# Nanobody mutations at the surface of a glyoxalase-family protein

The target was a glyoxalase/bleomycin resistance protein/dioxygenase superfamily protein from Bacteroidota: MTFRYARHTTDLKRIEKFYTEIVGLQKLGSFEAHEEYDGIFLGIPGLDWHLEFTVSPEKPHSKFDEDDILVFYKDSPAELASMRSIIERHHIPFETPKNPYWSRYGLMISDPDGYKIMFALKHQS

The starting binder was a 121-residue nanobody (VHH): QVQLQESGGGLVQAGGSLRLSCAASGTTVSRVNVGWYRQAPGKEREFVAAIVSDGRLIYADSVKGRFTISRDNAKNTVYLQMNSLKPEDTAVYYCAVAYDEAAIFHKPDYWGQGTQVTVSS

Here is the predicted structure of the unmutated complex.
Amino acid sequence: MTFRYARHTTDLKRIEKFYTEIVGLQKLGSFEAHEEYDGIFLGIPGLDWHLEFTVSPEKPHSKFDEDDILVFYKDSPAELASMRSIIERHHIPFETPKNPYWSRYGLMISDPDGYKIMFALKHQS
Amino acid sequence: QVQLQESGGGLVQAGGSLRLSCAASGTTVSRVNVGWYRQAPGKEREFVAAIVSDGRLIYADSVKGRFTISRDNAKNTVYLQMNSLKPEDTAVYYCAVAYDEAAIFHKPDYWGQGTQVTVSS
Repeated sequence: MTFRYARHTTDLKRIEKFYTEIVGLQKLGSFEAHEEYDGIFLGIPGLDWHLEFTVSPEKPHSKFDEDDILVFYKDSPAELASMRSIIERHHIPFETPKNPYWSRYGLMISDPDGYKIMFALKHQS
Repeated sequence: QVQLQESGGGLVQAGGSLRLSCAASGTTVSRVNVGWYRQAPGKEREFVAAIVSDGRLIYADSVKGRFTISRDNAKNTVYLQMNSLKPEDTAVYYCAVAYDEAAIFHKPDYWGQGTQVTVSS
């Protein structure tokens, strides 16, 4: 199964910087001026998923809830610790999840648009 | 059934231009997604550019502003116009068909045989 998450935003460079420098994704490509939309693709080459962000002349109208979360699973405690170090080095504040289920399983921050991002350990042992 | 034949490769000096062609049979290029990829010796194959069935043009950062992808529906052919070529553009160039747009970055469905592009300094 192939998965794509597509979202409207206001600033592609700010989004690209966050998802490449903090989350560790690669810029896979971009398009300009397709029916007044510009866009970027972020992911890991060869994986079955990627993120897409677009801008247009019209600003985003989307609303989100504190429980709307994108979760990136890490395979080991060492990878999660590396993620914590990256977040701290960039002075990004950690947040407390509203749903207490998530408080035990990882690290929560906001992306530049205020959407919640969780880094969680794939296994809880 | 789907066959893709690249042509137009060759030797060119840095700063020069080439136009690659991808002639398709067994599919209609306006109804699928068509991409160009390249593989330099000792490197992994990388995405270069794609034209989506709806006409959207997607480029890798390394070629943006220098390369232009286009489609001629009457000839069932996709082109890659490569301008301002650099030695780092030296590679075998492949075209590929992807039925799902997301597969452009994951795993295209059919591949051509490739055409060599060599850029000398």

The site covered several target strands, including R4, the stretch from K27 to H34, F41 and H50, together with the loop from I44 to D48. The binder's CDR2 lay along target G29 to H34, and its framework residues D61 and K64 formed salt bridges with target K27 and E32, respectively. CDR3 reached the target's R4, L28, F41 and loop. Numbering is sequential along each chain and follows no antibody scheme.

All structures and effects on binding described here were computed, not measured. Each mutant was made from the best design so far, called the current lead, and compared with it.

## R56M

R56, in CDR2, lay against target F31 and H34 and formed a salt bridge with target E52, but it also sat near the like charge of target R4.

With methionine here, the mutant was predicted to outperform the starting design and became the current lead. M56 kept both ring contacts and gave up the salt bridge. Removing the repulsion from R4 while still covering the rings probably outweighed that loss.

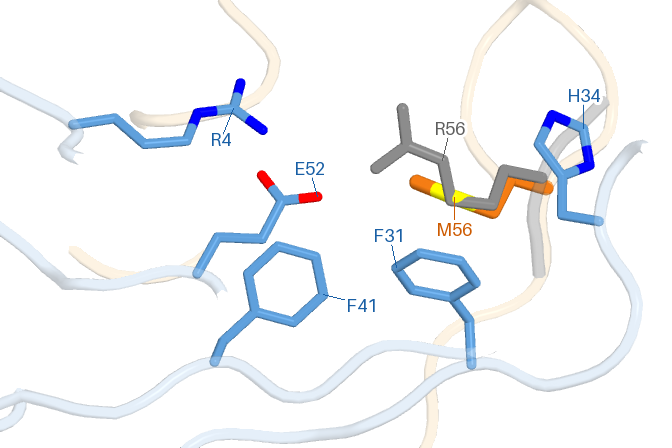
R56M beside target R4, F31, H34, F41 and E52, with the old side chain in gray, the new one in orange and target residues in blue. Dashes in these pictures mark polar contacts in a single prediction; the text counts only contacts that most of the models share.

## Y59I

Y59, in CDR2, shared a backbone-to-backbone hydrogen bond with target S30.

No effect on affinity was expected from isoleucine, and the current lead kept Y59. The hydrogen bond survived, although binder K64 no longer rested against target E32. A contact made through the main chain plausibly had little need of the tyrosine ring.

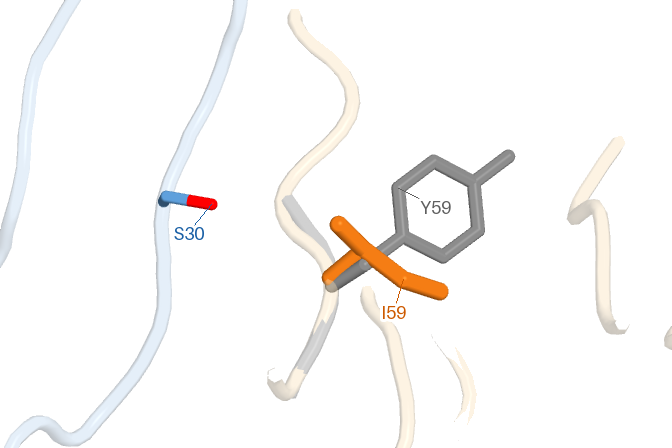
Y59I beside target S30.

## M56T

Threonine replaced the CDR2 methionine that covered target F31 and H34.

The predicted consequence for complex formation was a loss, so M56 stayed. T56 touched both rings and even added a hydrogen bond to H34. Its short, β-branched side chain may have fitted them less well, and a new hydrogen bond need not repay the cost of taking polar groups out of water.

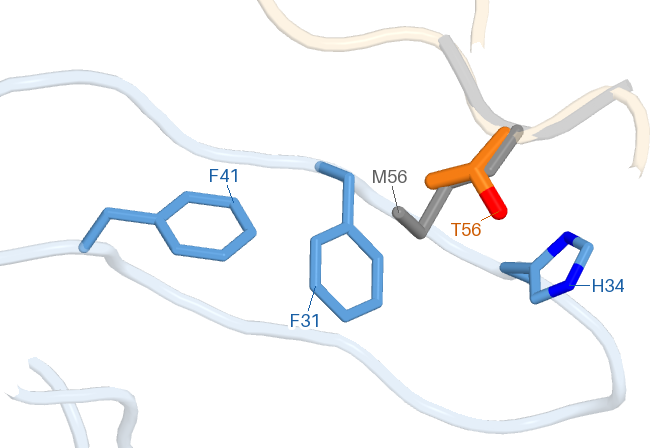
M56T with target F31, H34 and F41.

## D54N/G55H

Two CDR2 neighbors changed together. D54 had hydrogen-bonded to target H34 while sitting near the like charge of target E35, and G55 had only grazed H34.

The pair was computed to be unfavorable for binding and was dropped. N54 made no stable target contact, and H55 still only grazed H34. The charge repulsion was gone, but so was the hydrogen bond. This mutant alone could not show which mutation was responsible.

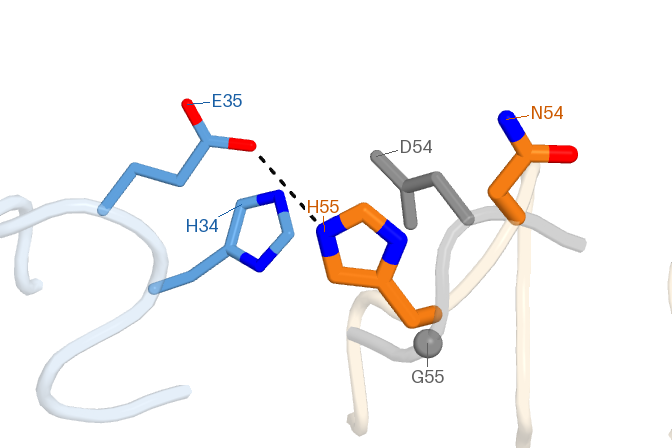
D54N/G55H near target H34 and E35.

## G55H

Binder G55, with its marginal contact to target H34, was next changed to histidine with D54 left in place.

The current lead remained the better predicted binder. H55 hardly reached H34 either, so the contacts did not explain the loss. Glycine may have allowed a CDR2 backbone shape that histidine adopts less readily. G55H was thus harmful by itself, while the effect of D54N remained unknown.

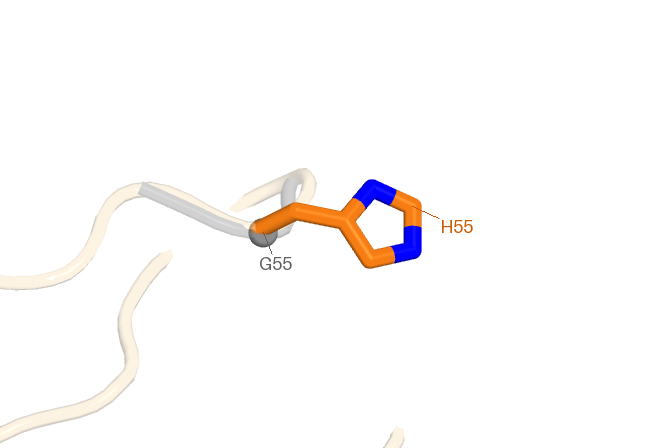
G55H, with no target residue near enough to be drawn.

## F105Y

F105, in CDR3, nestled against target L28 and F41, and its backbone hydrogen-bonded to that of target G46. Tyrosine added a single hydroxyl.

The modelled effect on affinity was strongly detrimental, and F105 was retained. Y105 kept those contacts and also reached target H50, so no missing contact accounted for the result. The hydroxyl may have been crowded, or deprived of water, in a largely hydrophobic spot.

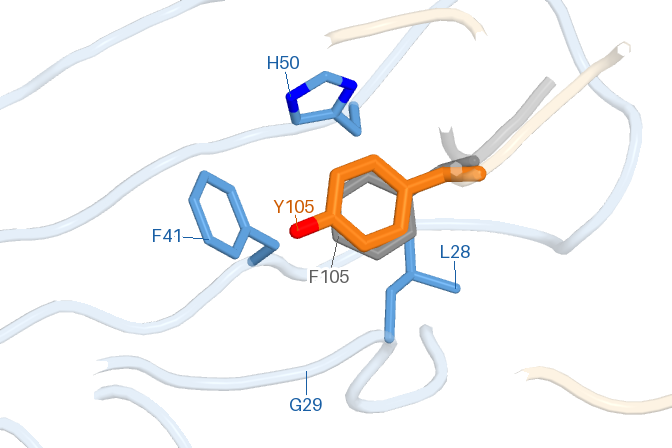
F105Y among target L28, G29, F41 and H50.

## E101A

E101, in CDR3, formed a salt bridge with target R4. Alanine removed the charge and most of the side chain.

The mutation was predicted to be neutral for binding and was not carried forward. A101 made only glancing contact with R4. The salt bridge apparently contributed little overall, as often happens when water competes for both charges.

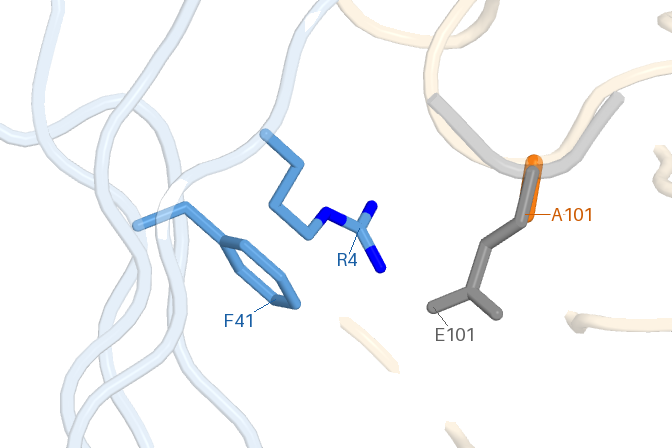
E101A with target R4 and F41.

## M56H

The binder's flexible M56, lying on target F31 and H34, was exchanged for histidine.

Complex formation was predicted to suffer a large loss, and the current lead stood. H56 contacted both rings and, like threonine, hydrogen-bonded to H34. The contacts gave no clear cause, but a rigid, polar ring may have been hard to seat where methionine could bend to fit.

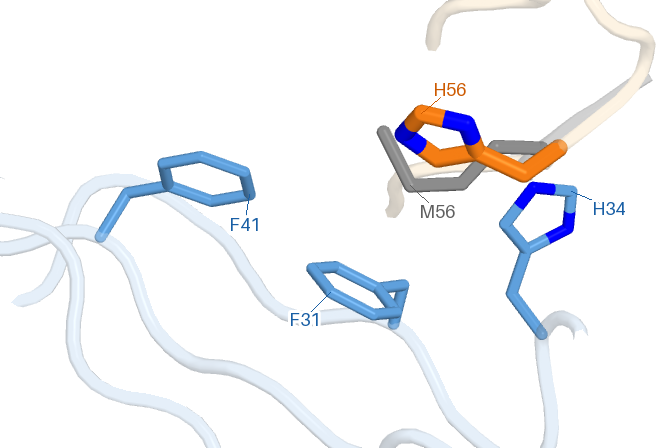
M56H with target F31, H34 and F41.

## E101Y

Binder E101, the salt-bridge partner of target R4, was changed to tyrosine.

This was computed to be unfavorable for binding, so E101 stayed. Y101 hydrogen-bonded to R4 and leaned on both R4 and target F41. Because alanine had been tolerated, the lost charge was an unlikely explanation. The bulky ring more probably carried a cost that its added contacts did not cover.

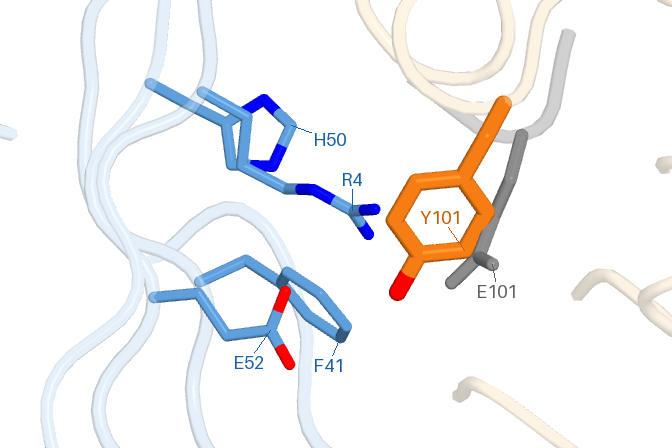
E101Y among target R4, F41, H50 and E52.

## M56N

Asparagine put a small, neutral amide where binder M56 met target F31 and H34.

The mutant was expected to match the current lead as a binder, and M56 was kept. N56 lay against both rings without the hydrogen bond to H34 that threonine and histidine had made. Polarity alone therefore could not explain their losses, and shape or the geometry of that bond seemed more likely to matter.

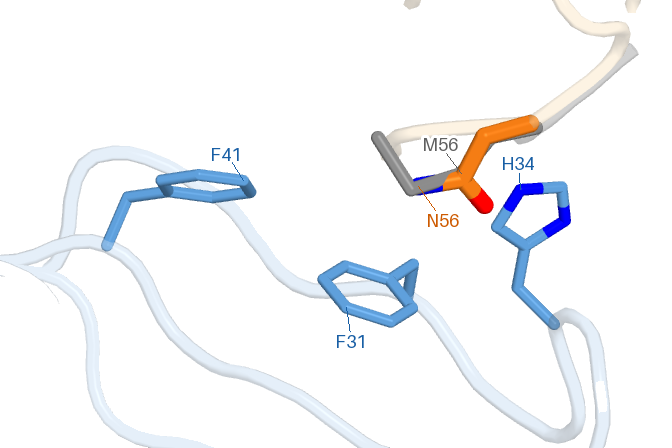
M56N with target F31, H34 and F41.

## Y59P

Proline replaced binder Y59, whose main chain paired with that of target S30.

The predicted effect on affinity was severely detrimental, and the mutant was set aside. A backbone hydrogen bond to S30 persisted, so the contacts did not reveal the cause. Proline lacks an amide hydrogen and restricts backbone angles, which could have strained this strand-like pairing.

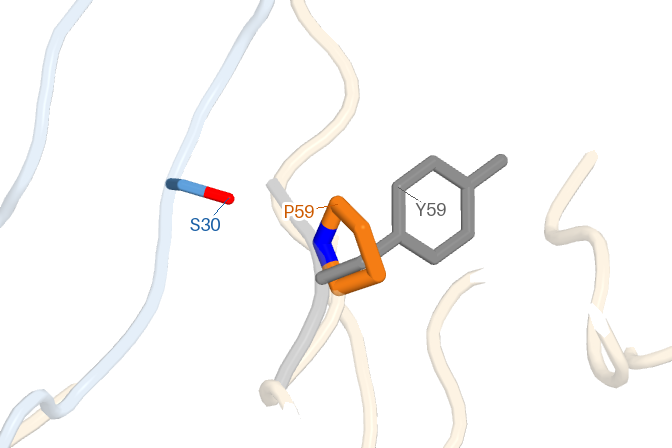
Y59P beside target S30.

## H106G

H106, in CDR3, pressed against target L47, D48 and W49 in the current lead, with hydrogen bonds to the L47 backbone and to target H50. Glycine removed the whole side chain.

The computed consequence for complex formation was a gain, and this mutant became the current lead. G106 merely brushed target G46 and L47, while binder F105 gained contact with target H50. Less bulk or more backbone freedom may have let CDR3 settle better, outweighing the histidine's contacts.

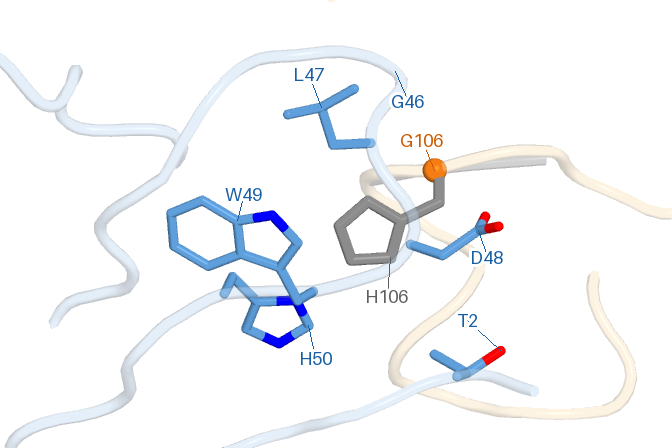
H106G with target T2, G46, L47, D48, W49 and H50.

## I58Y

I58, in CDR2, sat against target G29 and F41. Tyrosine introduced a longer, aromatic side chain.

The change was predicted to be unfavorable for binding, and I58 was retained. Y58 kept F41 but traded G29 for target F31, and binder D54 lost its hydrogen bond to target H34. The ring probably did not fit the space over G29 and disturbed the rest of CDR2.

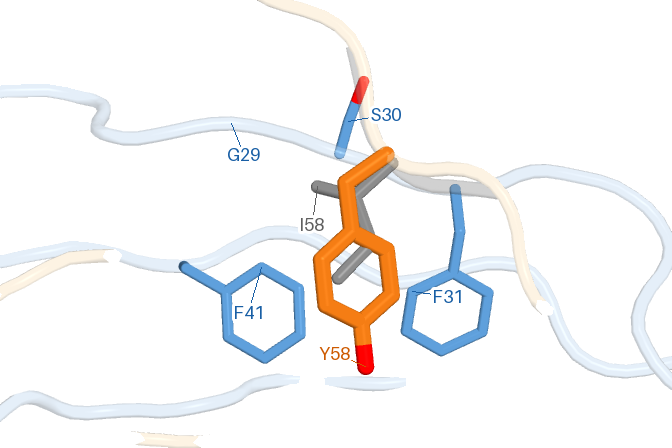
I58Y among target G29, S30, F31 and F41.

## E101M

In the current lead, binder E101 both rested on target R4 and formed a salt bridge with it. Methionine offered similar reach without the charge.

The mutant was predicted to bind about as well as the current lead and was not adopted. M101 lay against target R4 and F41, and binder D100 gained packing and a hydrogen bond with target T2. These contacts seemed to be an even trade for those of the glutamate.

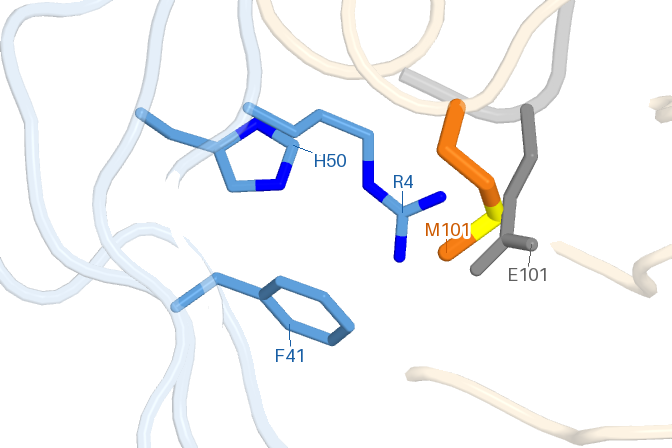
E101M with target R4, F41 and H50.

## Y59V

Binder Y59, joined through its backbone to target S30, was shortened to valine.

No change in affinity was expected, and Y59 stayed. V59 preserved the backbone bond, although binder K64 lost its own hydrogen bond to S30. Like isoleucine, valine suits an extended backbone, which was probably the main requirement here.

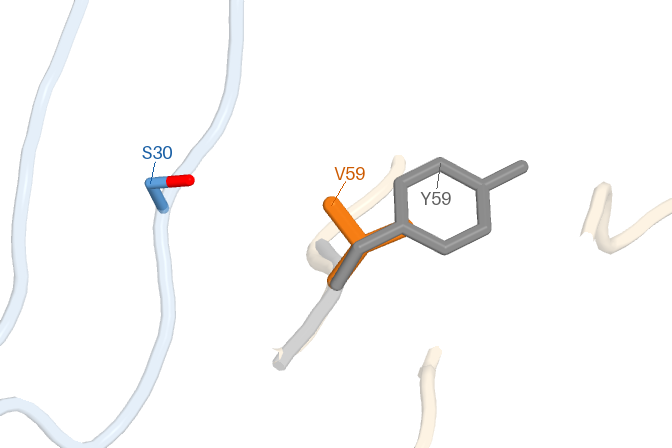
Y59V beside target S30.

## Y59F

Phenylalanine removed only the hydroxyl from binder Y59, the backbone partner of target S30.

This made no appreciable difference to predicted complex formation, and the current lead was unchanged. F59 held the same hydrogen bond, again suggesting that the main chain did the work at this position.

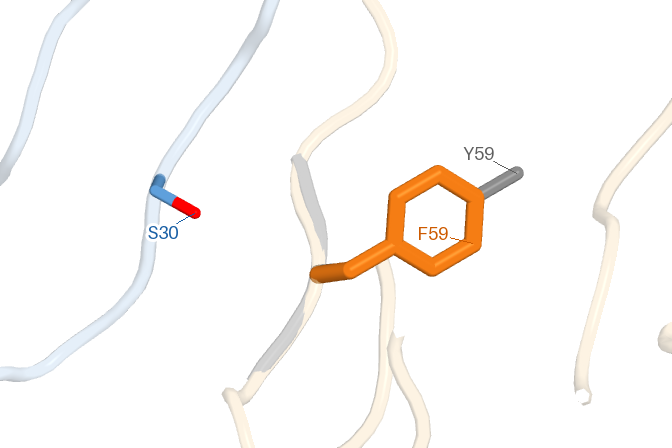
Y59F beside target S30.

## E101M/A103Q

Two CDR3 residues changed together. E101 had lain against target R4 in a salt bridge, and A103 had scarcely reached target T2.

The pair was computed to be favorable for binding, and both mutations entered the current lead. M101 contacted target R4 and F41, and Q103 rested on T2. Elsewhere in the binder, D100 gained contact with T2 and A102 with R4, while K107 gained a backbone hydrogen bond to target D48. Since E101M alone had been neutral, A103Q appeared to be needed, perhaps to seat the loop more closely. Whether it would have helped without M101 was not tested.

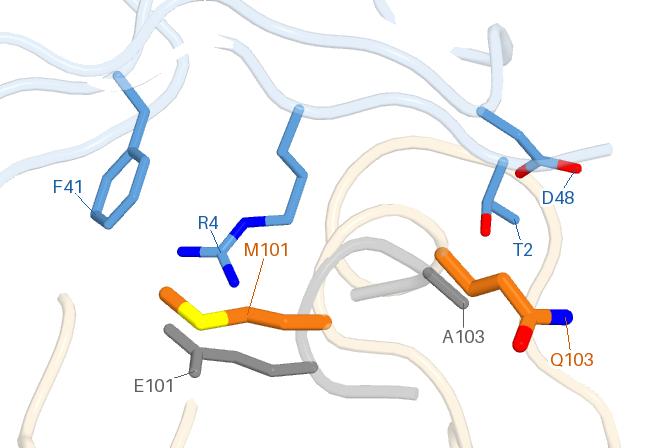
E101M/A103Q with target T2, R4, F41 and D48.

## G106H

Binder G106 lightly touched target G46, L47 and D48. This mutation restored the original histidine within the altered CDR3.

The current lead was predicted to be by far the better binder, and G106 was kept. H106 lay against all three residues and hydrogen-bonded to the G46 backbone, but binder D100, A102 and K107 lost their newly gained contacts. As the earlier H106G result had suggested, histidine seemed to make local contacts at the expense of the surrounding loop.

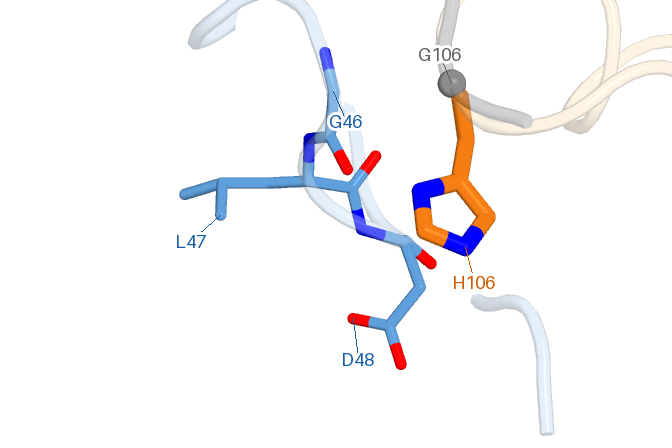
G106H with target G46, L47 and D48.

## R56M/E101M/A103Q/H106G

The best design overall carried these four mutations: QVQLQESGGGLVQAGGSLRLSCAASGTTVSRVNVGWYRQAPGKEREFVAAIVSDGMLIYADSVKGRFTISRDNAKNTVYLQMNSLKPEDTAVYYCAVAYDMAQIFGKPDYWGQGTQVTVSS

It was predicted to bind far better than the starting nanobody, and its interface was modelled with confidence.

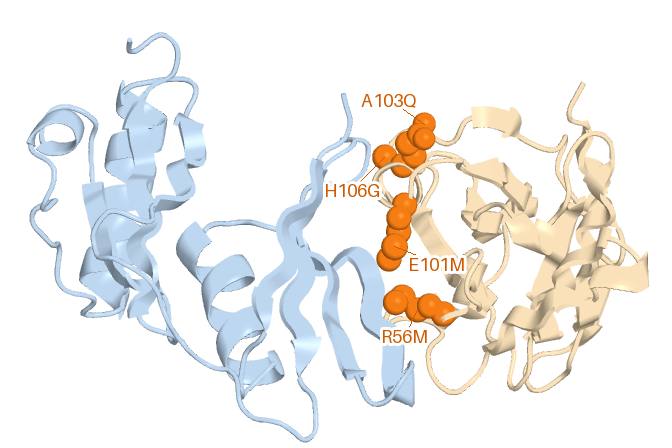
The whole final complex, with the target in pale blue, the binder in pale orange and side chains that differ from the start as orange spheres.

## What this target wants from a binder

In CDR2, the predictions favored an uncharged, adaptable residue at 56 over target F31 and H34. Methionine and asparagine served about equally, whereas arginine, threonine and histidine fell short, histidine by a wide margin. Glycine was preferred to histidine at 55, and isoleucine to tyrosine at 58, over target G29 and F41. Position 59 paired its backbone with target S30 and accepted aromatic or β-branched hydrophobic residues. The best design also kept the hydrogen bond from binder D54 to target H34 and the salt bridges from D61 and K64 to target K27 and E32, though none of these binder residues was mutated alone.

In CDR3, the predictions favored phenylalanine at 105 against target L28, F41 and H50, followed by glycine at 106. They also favored M101 together with Q103, next to target R4, F41 and T2, with no need for a salt bridge at 101. The binder residues most clearly to avoid were histidine at 56 or 106, proline at 59 and tyrosine at 105, with tyrosine at 101 a milder liability. Extra hydrogen bonds and contacts often accompanied weaker predicted binding, so the fit of each loop as a whole appeared to matter more than how much any one side chain touched.